User: My target is the molybdopterin synthase sulfur carrier subunit from Anaerolineae. Where does my nanobody sit on it?

Target: MKIKVTLYYHLKEKAGTGSLEIDVPEKATIKDLKGMLEARFPALRTHLDNIMILMDKKIVLDEDVLKENAEVAFLTPVGGG

Starting nanobody: EVQLQASGGGFVQPGGSLRLSCAASGATSSIYAMGWFRQAPGKEREFVSAIKLYGGESHYYADSVKGRFTISRDNSKNTVYLQMNSLRAEDTATYYCAWRDVFGSPDEYDYWGQGTQVTVSS

The two are predicted to dock like this:
């Protein structure tokens, strides 16, 4: 199933793109998507931990299941954390 | 269950400031993050800002508001604030406070409080 991914700020720089589409297995989770992105863009390794993620404009966690054609945004914090 | 109360909206001229408040009550010990989304007439709801509370505090902003809006938390209260400066006509929207639990799925919880209207117009 297809997922639209948006990468913010330094994640965009490290991946070389701010947006992409990626095919994931059915019932894949946010955690699975992170692993696939890190495999495709090795420069993202360790940079997707402990950041806030939105799926279809809702705050989501690693265990949440992806939906077909979901829009997933990987945000980066400003200060703190 | 967490209950959210958003307040602080109003009418303001371009360049003006407003401060929104979102107070959380109920089973608040499990909140992962609280944030703000907005929806203007004829547009889809969009992310504005959030503060992650669980596992160390961190702050997040949409590109369109970064540098103009500041999200903060009162450590003695379950309340987050959105200080909105340098307001523009495009900031006109209903602003919704939202939350995410450390448990459950996004489909199992009401992640939205009541909206508060912000109108920026001369």
């Amino acid at each position: 199933m297809k997922i639209k991914v948006t990468l913010y700020y330094h994640l965009k720089e490290k991946a070389g793109t701010g947006s992409l589409e990626i095919d994931v297995p059915e019932k894949a989770t946010i955690k699975d998507l992170k692993g696939m992105l890190e495999a495709r863009f090795p420069a993202l390794r360790t940079h997707l931990d402990n950041i806030m993620i939105l799926m279809d404009k809702k705050i989501v966690l690693d265990e949440d299941v992806l939906k077909e054609n979901a829009e997933v945004a990987f945000l980066t914090p400003v200060g703190g954390g | 269950e967490v209950q959210l109360q958003a307040s602080g909206g109003g009418f303001v001229q371009p360049g003006g400031s407003l401060r929104l408040s979102c107070a959380a009550s109920g089973a608040t010990s499990s909140i992962y993050a609280m944030g703000w989304f907005r929806q203007a007439p004829g547009k889809e709801r969009e992310f504005v800002s959030a503060i992650k509370l669980y596992g160390g505090e961190s702050h997040y902003y949409a590109d369109s508001v970064k540098g103009r809006f500041t999200i903060s938390r009162d450590n003695s209260k379950n309340t987050v604030y959105l200080q909105m400066n340098s307001l523009r006509a495009e900031d006109t929207a209903t602003y919704y406070c939202a939350w995410r639990d450390v448990f459950g799925s996004p489909d199992e919880y009401d992640y939205w409080g009541q909206g508060t209207q912000v109108t920026v117009s001369s």

Reply: The site spans strands and loops, with hydrophobic target residues such as M52, I59 and L61 alongside charged ones such as D49, K58 and D64. All structures and binding effects here are computed, not measured. Numbering is sequential along each chain, not an antibody scheme. Each variant is compared with the template, the best design so far, and its mutations carry forward only if it does better.

User: What does A50I+H59K do?

Reply: Predicted affinity falls sharply. In CDR2, A50 rests against target M52, and H59 shares a backbone hydrogen bond with target V78. The variant has no reliable pose; isoleucine may crowd the interface, but either mutation could be responsible.

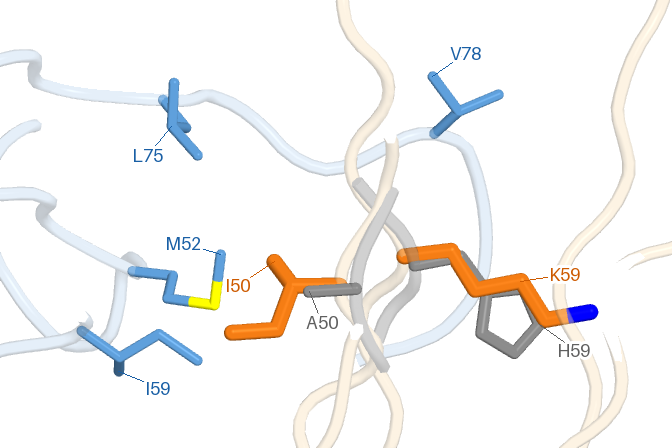
A50I+H59K is overlaid on the template's pose near target M52 and V78, with old side chains gray, new ones orange and target residues blue. Dashes in these pictures mark polar contacts in a single prediction; only those that persist from model to model count as bonds in the text.

User: And R100H+P106E?

Reply: It comes out far behind in the prediction. In CDR3, R100 lies against target I59 and L61 and forms a salt bridge with D64, which binder P106 also touches. Replacing that bridge with a nearby negative charge may explain why no convincing complex emerges.

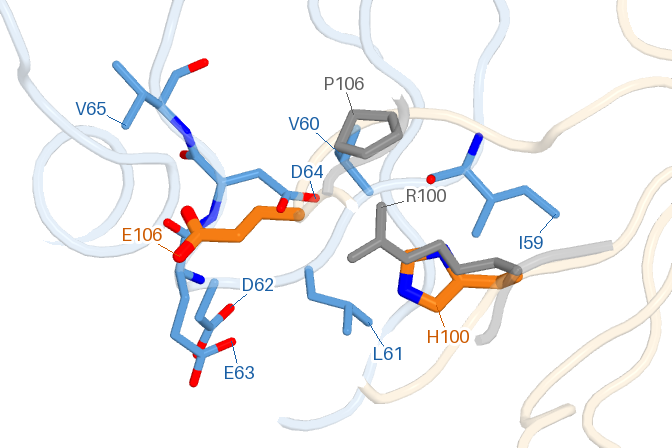
R100H+P106E is overlaid on the template's pose near target I59, L61 and D64.

User: How about D101Q+D107Y?

Reply: The pair is predicted to be tolerated, without gain. CDR3 position 107 trades salt bridges with target K58 and K67 for packing against both and M55, plus a hydrogen bond to D56, perhaps an even exchange. Binder position 101 only grazes target L61 either way.

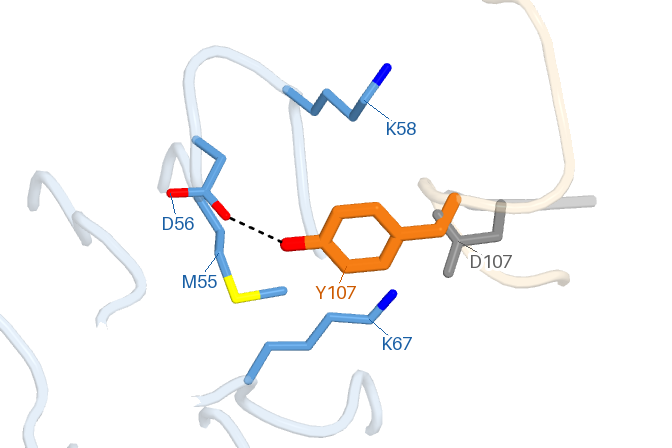
D107Y is shown with target M55, D56, K58 and K67.

User: What happens with R100Y+D107E?

Reply: It is expected to reduce affinity greatly, and its placement is uncertain. Binder E107 retains a negative charge, whereas Y100 cannot form a salt bridge with target D64, making the lost arginine the likelier cause.

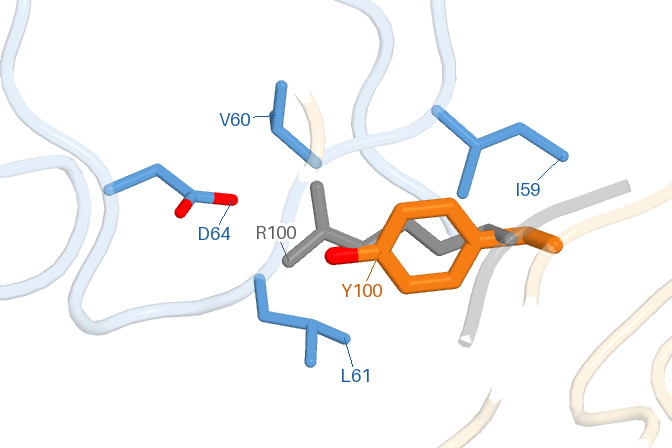
R100Y is shown with target I59, L61 and D64.

User: And F103G+P106L?

Reply: This variant outperforms in silico and becomes the template. In CDR3, L106 keeps proline's contacts with target K58 and V60, though not D64, while position 103 has no lasting contact before or after. Binder K52 gains packing against target N50. Leucine may suit those nonpolar surfaces, or the loop may benefit from flexibility.

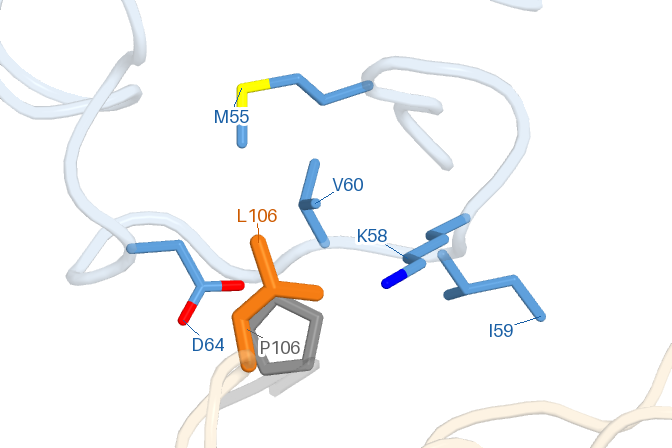
P106L is shown with target K58, V60 and D64.

User: What about G55R+D101S?

Reply: Predicted affinity rises, so both join the template. Where glycine has no stable contact, R55 in CDR2 forms a salt bridge with target D49, plus packing and a backbone hydrogen bond with N50. Binder K52 adds contact with target M52, while S101 still just brushes target L61. The new charge pair plausibly helps, though it is not isolated.

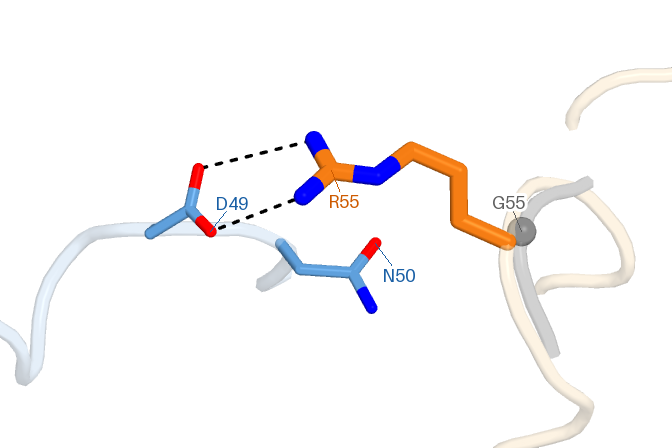
G55R is shown with target D49 and N50.

User: How does G104L+Y109F fare?

Reply: Predicted affinity is essentially unchanged, so the template stays. In CDR3, removing Y109's hydroxyl removes a hydrogen bond to the target's I59 backbone, and position 104 loses its faint touch on target D64. Binder E44 and Y111 also lose contacts with target K57 and K58. The contacts do not explain why this costs so little.

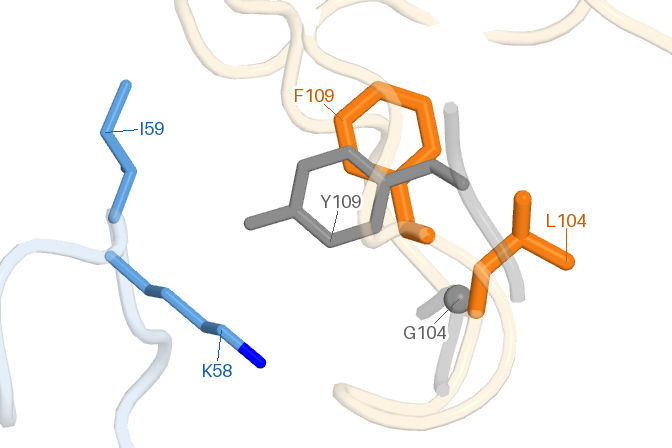
G104L+Y109F is shown with target K58 and I59.

User: And Y32G+Y111L?

Reply: It is predicted to be very damaging. Y32 in CDR1 covers target I59 and L61, while Y111 in CDR3 contacts target K58 and hydrogen-bonds to K57's backbone. Neither replacement holds a contact, and binder R55 loses its salt bridge. Both rings may matter, but their effects are inseparable here.

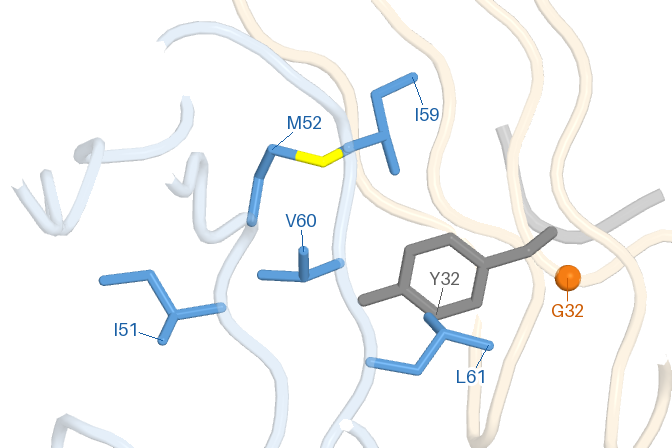
Y32G is shown with target I59 and L61.

User: What does K52Y+Y111D do?

Reply: It underperforms in silico. Y52 in CDR2 still lies against target N50, I51 and M52 but lacks lysine's hydrogen bond to N50, and binder D111 disengages. New polar contacts from binder Y54 and D110 apparently cannot offset these losses and that of R55's bridge to target D49.

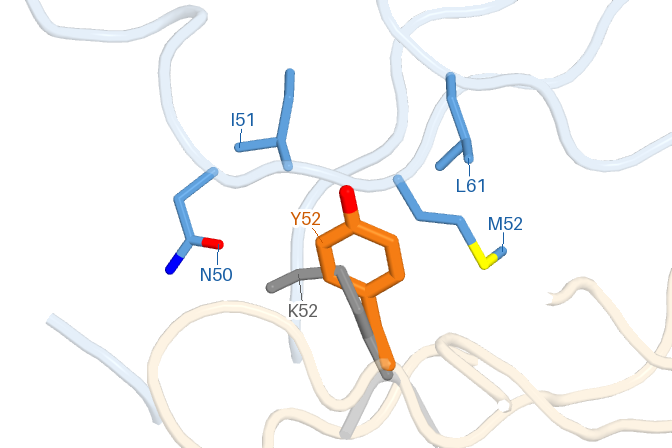
K52Y is shown with target N50, I51 and M52.

User: How about A50V+G103N?

Reply: Predicted affinity falls. Binder V50 still meets target M52, but framework F47 loses that contact as Y32 gains it, suggesting that extra bulk rearranges the packing. Binder N103 also gives up glycine's glancing contacts with target L61 and E63.

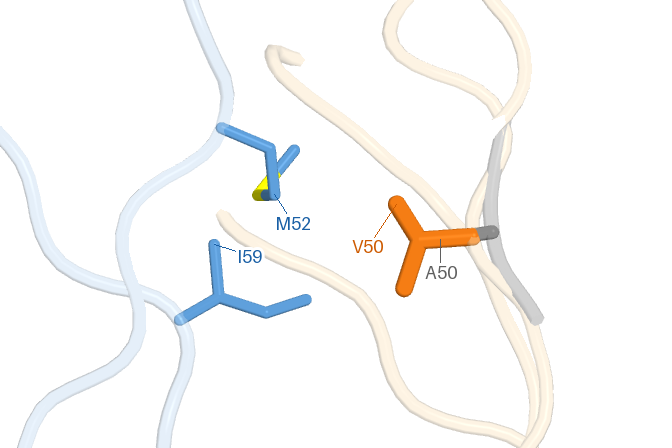
A50V is shown with target M52 and I59.

User: And L53Y+D110L?

Reply: It comes out ahead in the prediction and becomes the template. Unlike aspartate, L110 in CDR3 settles against target K58, probably along its hydrocarbon stem, while CDR2 position 53 remains without stable contact. Binder L106 gains a backbone hydrogen bond to target D64, although binder E44's salt bridge and Y111's packing disappear. A better seated CDR3 is one possible explanation.

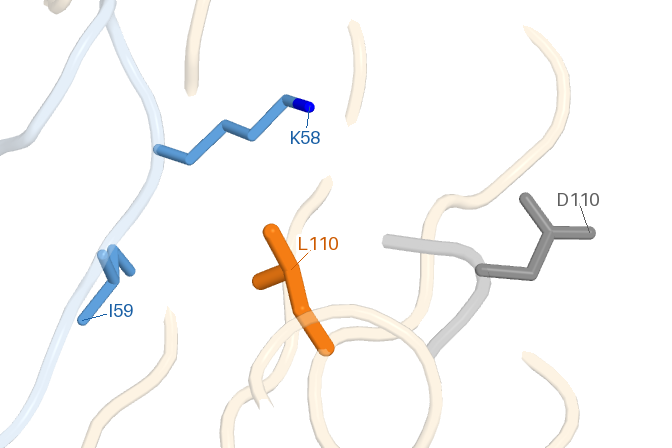
D110L is shown near target K58 and I59, with the old binder overlaid on the new pose.

User: What about K52R+G103S?

Reply: This pair is expected to reduce affinity. Binder R52 keeps lysine's contacts and adds a hydrogen bond to target N50's backbone, while position 103 still skims target L61. However, binder R55 loses its bridge to target D49, perhaps because the nearby arginines interfere.

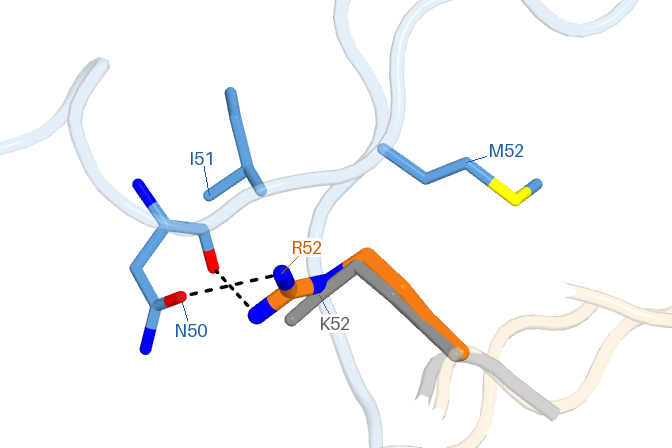
K52R is shown with target N50, I51 and M52.

User: And R100Y+L110N?

Reply: Predicted affinity falls steeply, with no dependable pose. The mutations remove the leucine against target K58 and the arginine that pairs with target D64 and hydrogen-bonds to I59's backbone, probably weakening CDR3's hold.

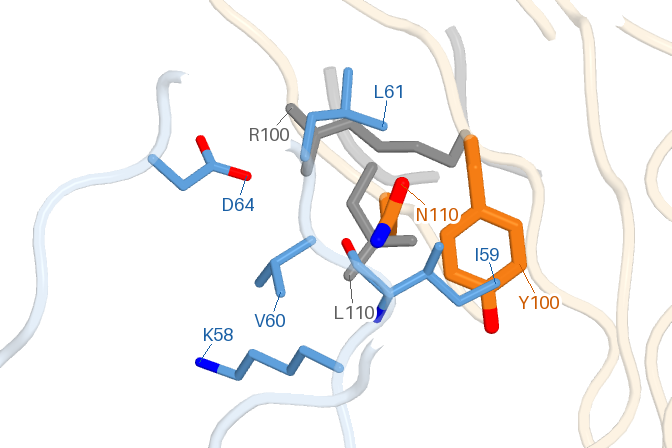
R100Y+L110N is overlaid on the template's pose near target K58, I59 and D64.

User: How does Y32F+R55D fare?

Reply: It comes out behind in the prediction. Binder F32 preserves the packing against target I59 and L61. Binder D55 keeps the contacts with target N50 but loses the salt bridge to D49, so the charge reversal is the likelier cause.

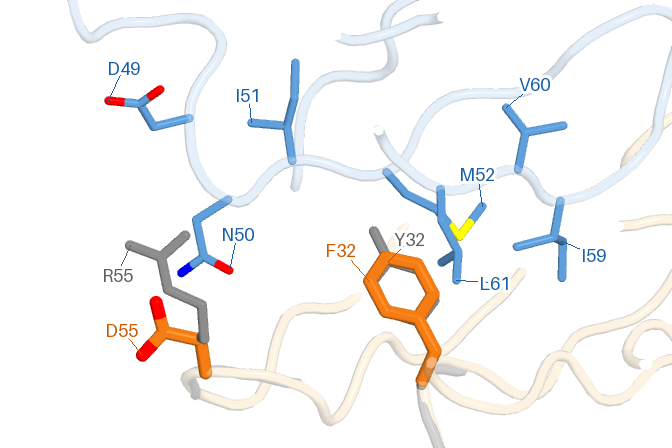
Y32F+R55D is shown with target D49, N50, I59 and L61.

User: What happens with G103D+L106Y?

Reply: The variant underperforms in silico. Binder Y106 spreads beyond target K58 and V60 onto M55, D64 and K67, but loses the backbone hydrogen bond to D64. Binder D103 no longer grazes target L61. Either mutation may distort the loop despite the broader packing.

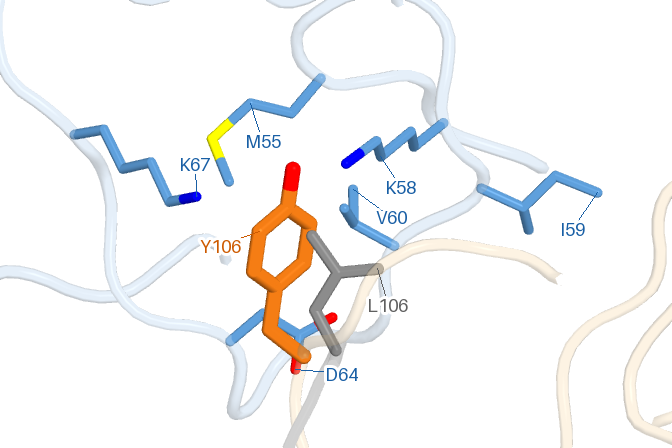
L106Y is shown with target M55, K58, V60, D64 and K67.

User: And A33R+Y54L?

Reply: It is predicted to be severely damaging. A33 in CDR1 sits against target I59, while Y54 in CDR2 hardly reaches target N50. The variant cannot be placed reliably, possibly because a long, charged arginine fits poorly against isoleucine.

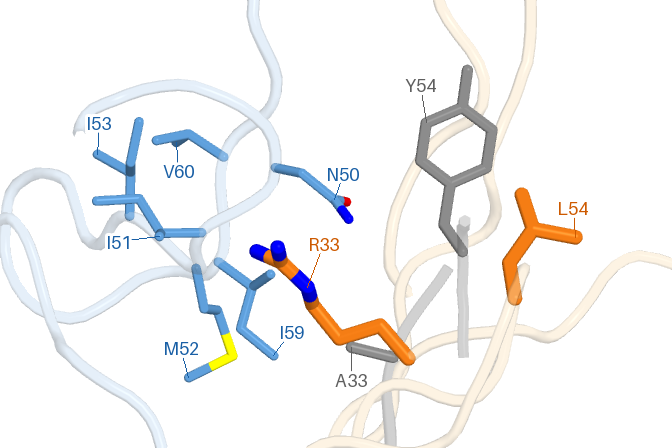
A33R+Y54L is overlaid on the template's pose near target N50, M52 and I59.

User: What about R55H+R100H?

Reply: It is expected to reduce affinity substantially, and no clear pose emerges. Histidine is shorter than arginine and mostly neutral, so it probably sustains neither salt bridge, to target D49 or D64.

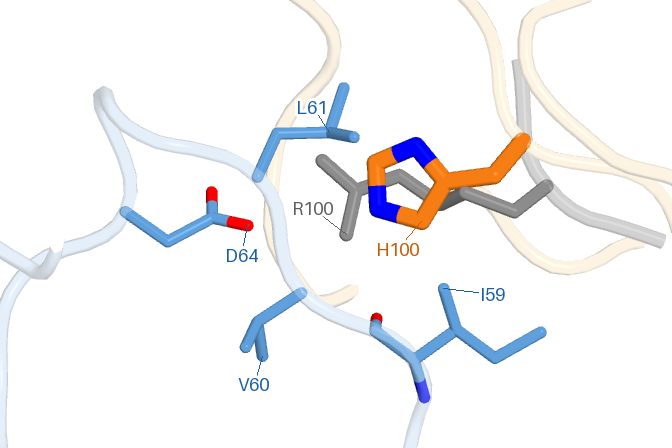
R100H is shown with target I59, L61 and D64.

User: And H59W+R100Y?

Reply: It underperforms badly in silico, with no trustworthy pose. Tryptophan could in principle keep binder H59's backbone bond to target V78, so suspicion again falls on losing arginine's contacts with target I59, L61 and D64.

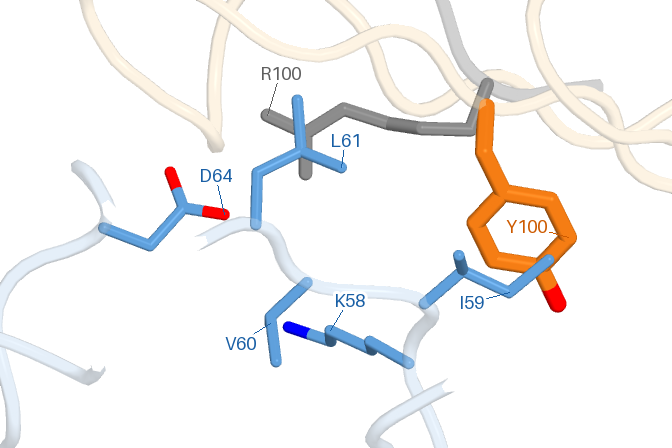
R100Y is overlaid on the template's pose near target I59, L61 and D64.

User: Which design is best overall, and what does this target want?

Reply: The template carrying L53Y+G55R+D101S+F103G+P106L+D110L, which comes out far ahead of the start in the prediction.

Its sequence is: EVQLQASGGGFVQPGGSLRLSCAASGATSSIYAMGWFRQAPGKEREFVSAIKYYRGESHYYADSVKGRFTISRDNSKNTVYLQMNSLRAEDTATYYCAWRSVGGSLDEYLYWGQGTQVTVSS

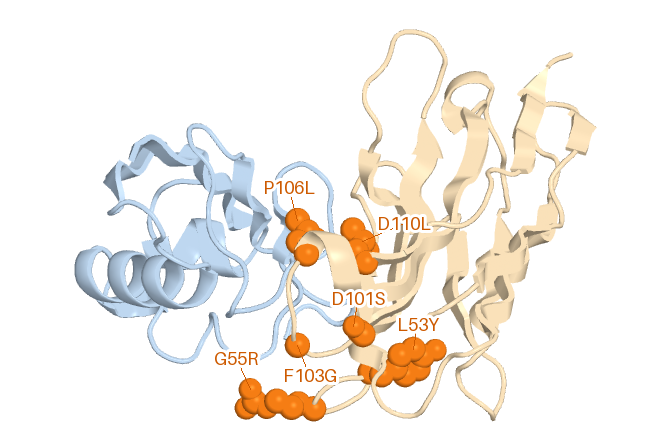
The whole complex shows the target in pale blue and the binder in pale orange, with side chains that differ from the start as orange spheres.

The predictions favor hydrophobic packing supported by salt bridges, though paired mutations make each position's role an inference. Binder R100 appears central, covering target I59 and L61 and pairing with D64; every variant replacing it falls far behind. The favored binder also has arginine at 55 for target D49, lysine at 52 for target N50, an aromatic ring at 32 for target I59 and L61, and leucines at 106 and 110 around target K58. Framework F47 and Y60, never mutated here, cover target M52 and L75.

The predictions favor keeping binder positions 33 and 50 small, glycine at 103 and tyrosine at 111. They argue against removing either bridging arginine, placing acidic side chains near target D49 or D64, and adding bulk merely to gain contacts.